The surface that the binder covered ran along a helix and across a neighboring loop, offering tyrosine rings and aliphatic side chains among scattered charges. It belonged to a phosphoribosylanthranilate isomerase from Lactobacillales, and its partner was a minibinder of 65 residues. All structures and effects on binding described here were computed, and none was tested experimentally.

Target sequence: MNEHLHKEFLKIVSEMNKLNIIPLLLGSFGLEKVTNKSWQASDIDIYLIDEEVLNNQYEDIQKILIDRNYVKSLDSYRTYVKDNVEVEYKSFFEFQKFVKIDKEKLNLIRKEGVQYYLPTLEQFIEIYSSSVRDPKRKGKKQKDAKKLKYLKEM

Starting binder sequence: MNVEKYSLDQLEKALYIVKKESKGDPEFNKELIAFLKIPVLTKKQSQDFIRKHYDKFEKYLKAAQ

Predicted complex (target, then binder):
């Protein structure tokens, strides 16, 4: 488990919770938390379940990262970088166009003074199953297939 | 131009699409890069920039929805 990545995540989520935002954590770092296994995560992918956050609070969530000394990426929309940590804000609504995830089944985590959502194991299986079948993701198929195989064998 | 109906997120998305797609105008590209380096862009700042460069942004605002 990456202690540095975890500490950054907790501080970002703490500030979001003060704004009444409970984010969803996906990607390899979310998978590490669900599986208790290292997947060598280096990025924090923060999904905003409520589109009103992107519509009406985007200045506020940008400020969270800027105040923590992240630098806005000039090449990648919604992406911020500090040292070796990359944080990306993403739309859950747009993600649903790729794979349908029932938000009512997400696990609400209340730990270490913060609240955030994680997918269930079954939802991660759905995500990686969709990824390995997507012809546009050829470069990640082997990594995602290993994750999918691990999840199905648990 | 009716930039008022777009959220800041949508306006920033249009800025990044244009940065990726715009070629052959180095003065505009230089101005856009300088604008994007502002750490937290307000909605008004983004609206004003897009109005100034309407011909660059018109078709991409619909794509940012």
């Amino acid at each position: 488990m990456n202690e540095h990545l975890h500490k950054e995540f907790l501080k970002i989520v703490s500030e979001m919770n003060k704004l009444n935002i409970i984010p969803l954590l996906l990607g390899s770092f979310g998978l590490e938390k669900v599986t208790n296994k290292s997947w060598q995560a280096s990025d924090i992918d923060i999904y905003l379940i409520d589109e009103e956050v992107l519509n009406n609070q985007y200045e506020d969530i940008q400020k969270i990262l800027i105040d923590r000394n992240y630098v806005k990426s000039l090449d990648s929309y919604r992406t911020y970088v500090k040292d070796n940590v990359e944080v990306e804000y993403k739309s859950f609504f747009e993600f649903q166009k790729f794979v349908k995830i029932d938000k009512e089944k997400l696990n609400l985590i209340r730990k270490e003074g913060v609240q955030y959502y994680l997918p269930t194991l079954e939802q991660f299986i759905e995500i990686y199953s969709s990824s390995v079948r997507d012809p546009k993701r050829k470069g990640k198929k082997q990594k995602d297939a290993k994750k999918l195989k691990y999840l199905k064998e648990m | 131009m009716n930039v008022e109906k777009y959220s800041l997120d949508q306006l920033e998305k249009a800025l990044y699409i244009v940065k990726k797609e715009s070629k052959g105008d180095p003065e505009f590209n230089k101005e856009l890069i300088a604008f994007l380096k502002i750490p937290v862009l307000t909605k008004k700042q983004s609206q004003d920039f897009i109005r100034k460069h309407y011909d660059k942004f018109e078709k991409y605002l619909k794509a940012a929805q």

At the outset, the binder's first helix laid L8, D9 and E12 against target Y58, and Y16 along the target loop from S73 to Y77. The loop after its second helix rested on target E59 and I66. Each round mutated the baseline, the best binder up to that point, and mutations were kept only where stated.

Round 1 changed K to Q at position 13, L to Q at position 36 and I to V at position 38. Predicted binding strength fell far below the baseline's. K13 had formed a salt bridge with target E94, while the backbones of L36 and I38 had hydrogen-bonded to target K72. The variant could not be placed reliably, which left the cause open.

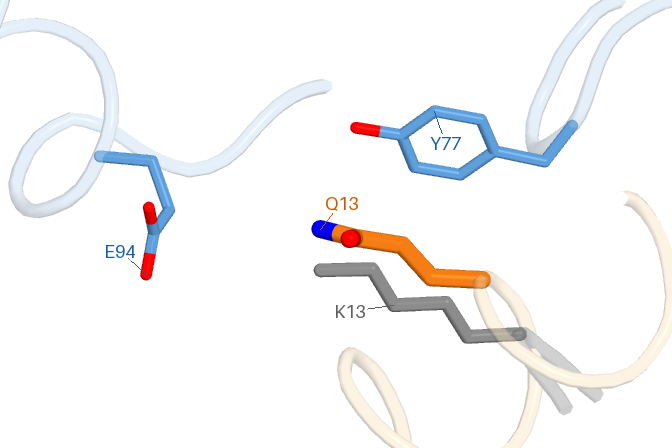
K to Q at position 13, with the old side chain gray, the new one orange, and target Y77 and E94 blue. The close-ups each come from a single predicted structure, whose polar contacts are dashed; a bond that most other predictions lack is treated as absent in the text.

Round 2 brought D to I at position 9 and Y to K at position 16. The upshot was a variant expected to bind much worse. Isoleucine could not keep the salt bridge to target R78, and lysine made no lasting contact where tyrosine had lain along the target loop. Either loss could have been costly.

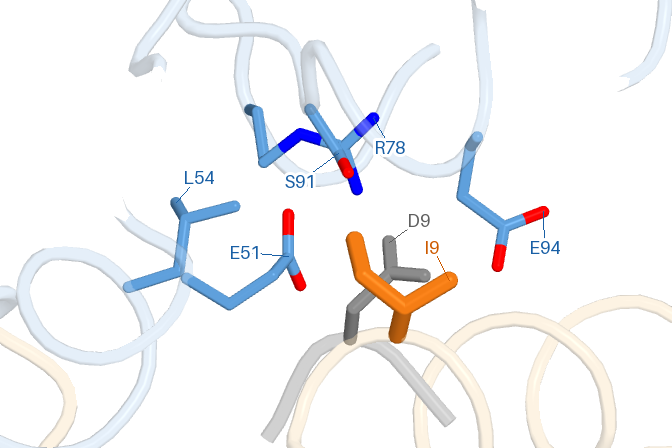
D to I at position 9 near target L54, R78, S91 and E94, with the old binder laid onto the new pose.

With D to Y at position 9 and V to K at position 40, in round 3, modeled binding suffered. Y9 lay against target L54, Y58 and Y77 but lacked the aspartate's hydrogen bonds and salt bridge. K40 still touched target I66, where a charged residue may have been a poor neighbor.

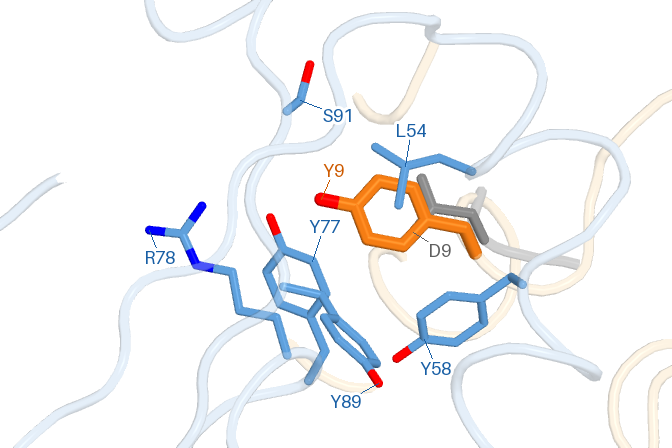
D to Y at position 9, among target L54, Y58, Y77 and R78.

Round 4 introduced L to A at position 8 and E to M at position 12. Set against the baseline, the variant was predicted to bind tighter. The smaller A8 let go of target E59 but stayed on Y58. Methionine traded the glutamate's polar bonds to target Y58, Q62 and K72 for packing against both Y58 and Y77, suggesting that these rings welcomed a flexible, nonpolar chain. Binder V40 and L41 also engaged target Q62. Both mutations were carried forward.

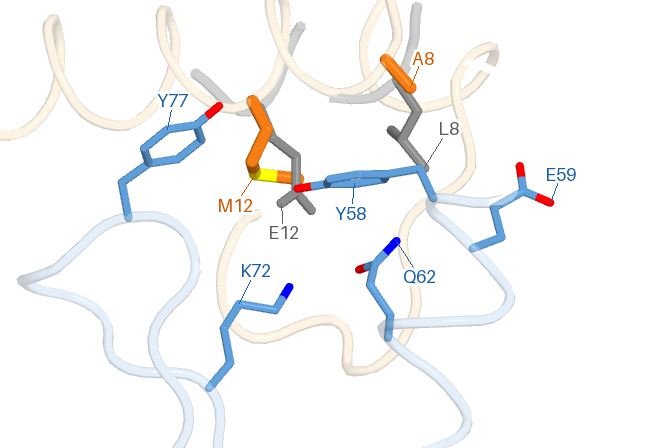
L to A at position 8 and E to M at position 12, with target Y58, E59, Q62, K72 and Y77.

Round 5 changed P to N at position 39, V to H at position 40 and L to S at position 41. Computed binding strength was far lower than for the baseline. N39 found hydrogen bonds to the target backbone at Y70 and K72, but positions 40 and 41 released target Q62, and binder A8 and M12 left target Y58. Reshaping this loop apparently disturbed the first helix too.

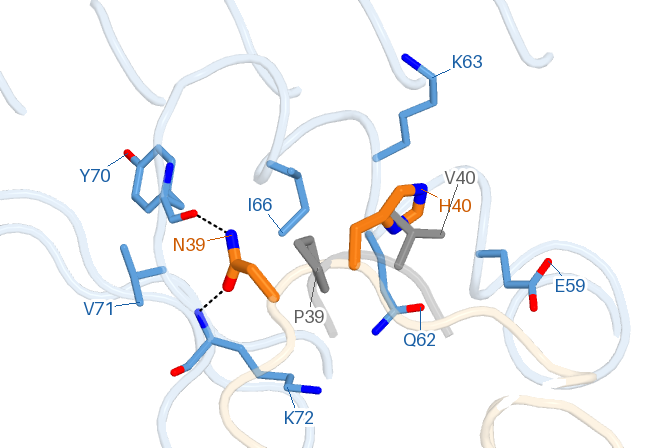
P to N at position 39 and V to H at position 40, with target Q62, I66, Y70 and K72.

Round 6 paired M to R at position 12 with E to I at position 58 of the binder. The prediction came down to worse binding. Arginine kept target Y58 but lost Y77, so position 12 no longer spanned the rings. Binder position 58 had no regular contact with the target in either form.

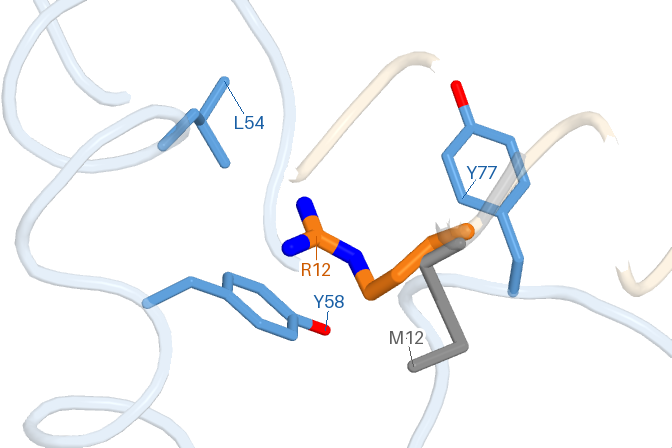
M to R at position 12, beside target L54, Y58 and Y77.

As for D to Y at position 9 and V to I at position 40, in round 7, predicted binding improved. Y9 gave up the salt bridge but settled among target L54, Y58, Y77, R78, K90 and S91, hydrogen-bonding to the backbone of Y89 and S91. The mutation also removed a negative charge near target E94, while the larger I40 extended its packing to target E59. Tyrosine had reached less far in round 3, so its fit seemed to depend on positions 8, 12 or 40. Both mutations joined the baseline.

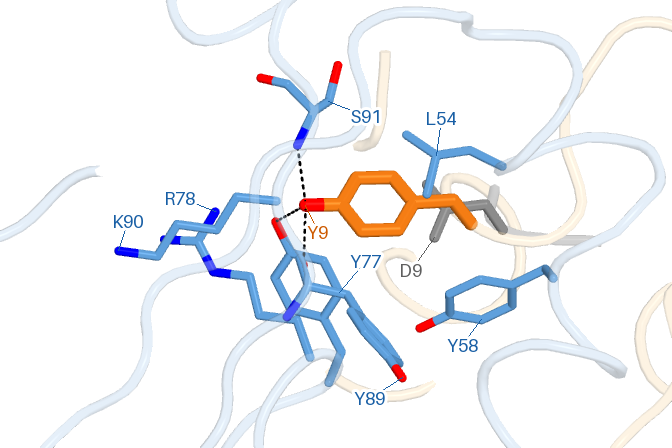
D to Y at position 9, with target L54, Y58, Y77, R78 and Y89 through S91.

Round 8 made N to K at position 2 and M to D at position 12. Beside the baseline, the variant was modeled as the weaker binder. Position 2 stayed clear of the target. The short aspartate hydrogen-bonded to target Y58 but missed Y77, and binder Y9 lost some of its own hydrogen bonds.

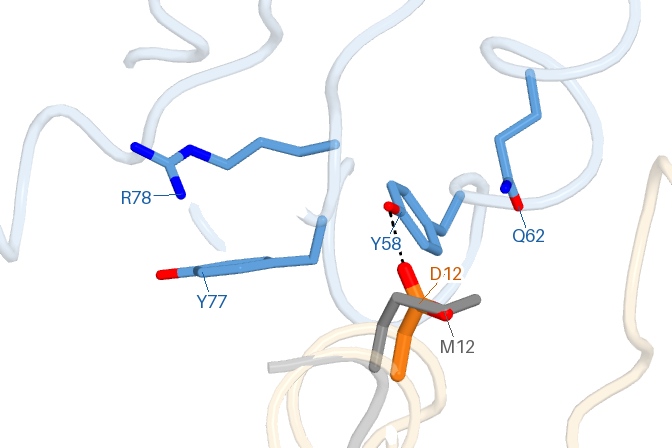
M to D at position 12, near target Y58, Q62, Y77 and R78.

Round 9 changed K to L at position 37 and L to M at position 41. Expected binding strength lay far below the baseline's. K37 had leaned on target L74, and the backbone of L41 had bonded to target Q62. No dependable arrangement emerged for the variant, so contacts could not explain the drop.

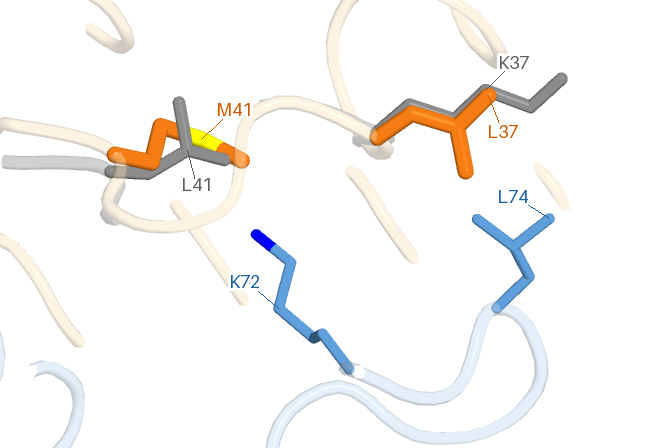
K to L at position 37 and L to M at position 41, with target K72 and L74.

Round 10 combined L to Q at position 36 with I to Y at position 40. The result was much worse predicted binding. Q36 preserved the backbone bond to target K72. Y40 reached a hydrogen bond with target D67 but abandoned E59 and Q62, and binder Y9 lost part of its hold. The ring may have been too bulky for the place isoleucine had filled.

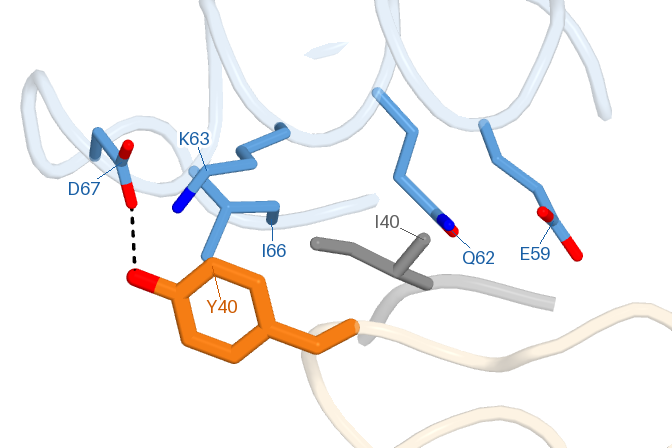
I to Y at position 40, alongside target E59, Q62, K63, I66 and D67.

In the case of Y to Q at position 6 and S to M at position 7, in round 11, computed binding suffered badly. S7 had rested on target N55, which Y6 only grazed. Neither replacement held on to the target, and the binder sat differently, hinting that this stretch helped to position the first helix.

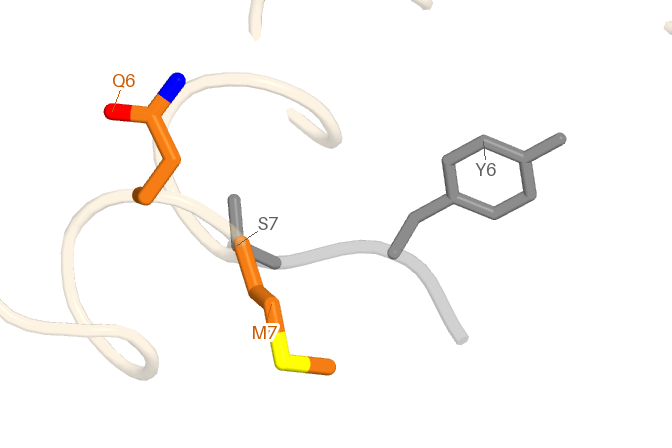
Y to Q at position 6 and S to M at position 7, with the old binder laid onto the new pose.

Round 12 tried Y to D at position 9 and M to R at position 12. Compared with the baseline, the variant was predicted to bind more weakly. D9 regained the salt bridge to target R78 but surrendered most of the ring's packing, while R12 hydrogen-bonded to target Q62, Y77 and Y80. Each also sat near a like charge on the target, E94 and K72 respectively, which may have offset the new bonds.

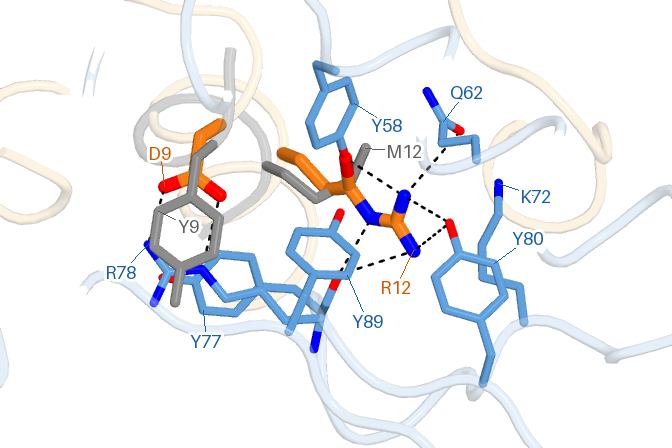
Y to D at position 9 and M to R at position 12, with target Q62, K72, Y77, R78 and Y80.

Round 13 changed E to Y at position 21, E to I at position 31 and S to M at position 46. Modeled binding strength rose above the baseline's. None of these positions, one in each helix, held the target before or after. Binder A8 gained packing on target N55 and binder K13 lost its salt bridge, shifts that did not explain the gain. An effect on the binder's own fold was one possibility. All three mutations were kept.

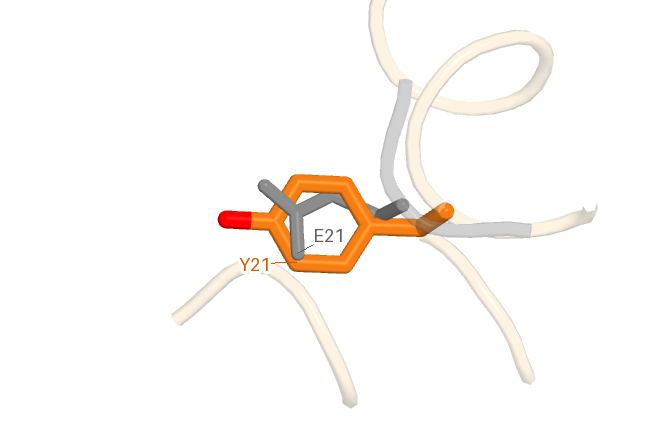
E to Y at position 21 of the binder.

Round 14 brought A to Y at position 8 and Y to S at position 9. What emerged was a prediction of far worse binding. Y8 packed on target Y58 and E59 and bonded to Q62, but S9 retained only a hydrogen bond to target R78. A ring one position earlier apparently could not stand in for the one removed.

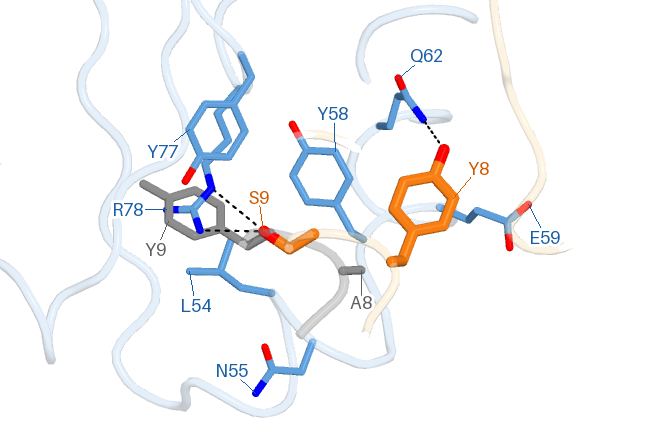
A to Y at position 8 and Y to S at position 9, with target Y58, E59, Q62 and R78.

With K to F at position 13 and L to Y at position 41, in round 15, expected binding declined sharply. F13 lay on target Y77 as lysine had, and Y41 kept the backbone bond to target Q62 while adding contacts with K72. Binder A8 lost packing on target N55 and binder Y9 its bond to target R78, but these changes hardly accounted for so large a decline.

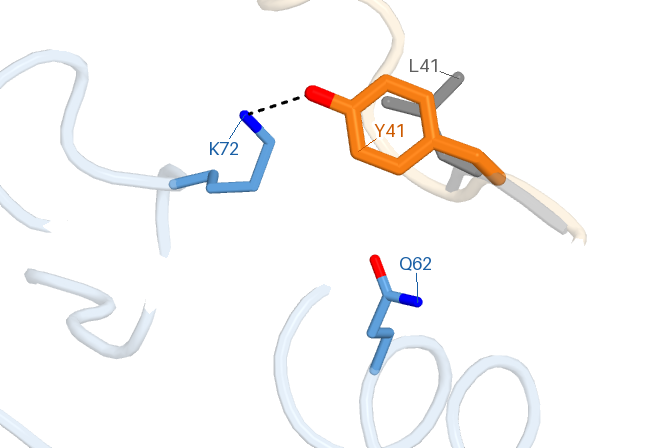
L to Y at position 41, near target Q62 and K72.

Round 16 introduced A to K at position 8, Y to V at position 9 and T to A at position 42. Next to the baseline, the variant was computed to bind far more weakly. The old residues had covered target N55, Y58, E59 and the site around Y77. The variant's placement was too uncertain to read, although valine would be unlikely to fill the space tyrosine left.

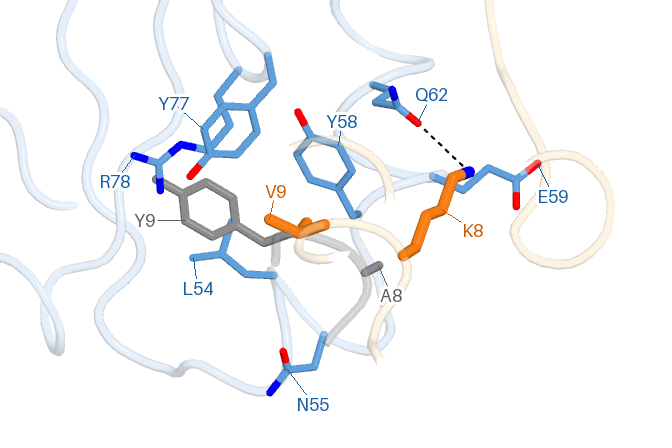
A to K at position 8 and Y to V at position 9, with target L54, N55, Y58 and Y77.

Round 17 changed K to M at position 19 and K to L at positions 37 and 43. Predicted binding strength was much lower than for the baseline. M19 and L37 still met target L74, but the hydrogen bonds from K19 to that residue's backbone and from K43 to target N55 disappeared. Nonpolar side chains cannot donate such bonds, which plausibly contributed.

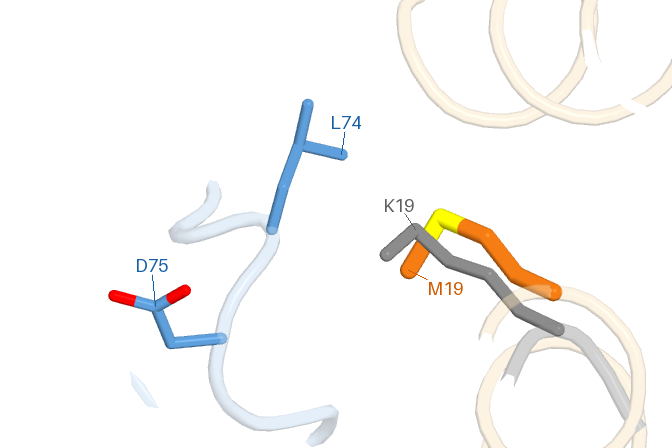
K to M at position 19, beside target L74 and D75.

Round 18 paired Y to I at position 9 with P to Q at position 39. The variant turned out far worse in modeled binding. I9 kept target L54, Y58 and Y77 but fell short of R78, K90 and S91, consistent with a site suited to a longer side chain. Q39 still touched target I66, though the loop may have missed proline's rigidity.

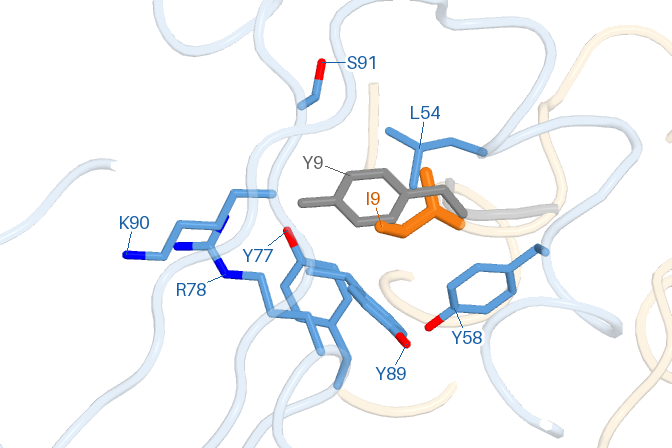
Y to I at position 9, among target L54, Y58, Y77, R78, K90 and S91.

As for A to L at position 8 and L to S at position 41, in round 19, predicted binding weakened. L8 held target Y58 but lost N55, and S41 exchanged the backbone bond to target Q62 for a hydrogen bond to K72. Binder Y9 also shed hydrogen bonds, perhaps because its larger neighbor nudged the helix.

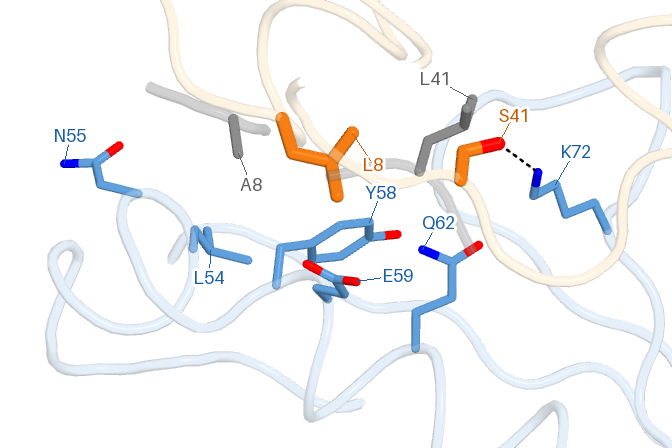
A to L at position 8 and L to S at position 41, with target N55, Y58, Q62 and K72.

The best design was the baseline established in round 13, predicted to bind far better than the start. It carried A8 and M12 from round 4, Y9 and I40 from round 7, and Y21, I31 and M46 from round 13.

Final binder sequence: MNVEKYSAYQLMKALYIVKKYSKGDPEFNKILIAFLKIPILTKKQMQDFIRKHYDKFEKYLKAAQ

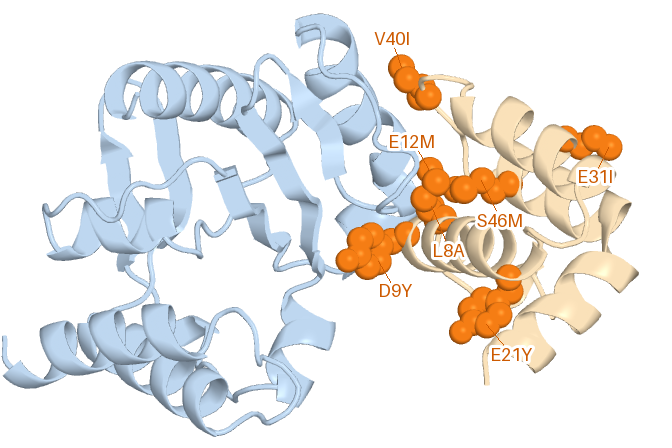
The whole final complex, with the target pale blue, the binder pale orange and side chains that differ from the start as orange spheres.

Because every round combined mutations, the preferences of single positions remained inferences. On the binder's first helix, the predictions favored a small residue at position 8, a tyrosine at position 9 reaching from target L54 to S91, and a flexible, nonpolar methionine at position 12 against target Y58 and Y77. They also favored keeping binder Y16 along the target loop, S7 beside target N55, and hydrogen-bonding lysines at positions 19 and 43. In the binder's loop they preferred P39 and a branched aliphatic residue at position 40 over target I66, with the surrounding backbone bonded to target K72 and Q62.

The predictions ran against variants that shortened Y9, put charge at position 12, placed a charge or a ring at position 40, enlarged A8 or replaced L41. New hydrogen bonds often appeared in variants expected to bind worse, and seemed a poor exchange for close packing around target Y58 and Y77.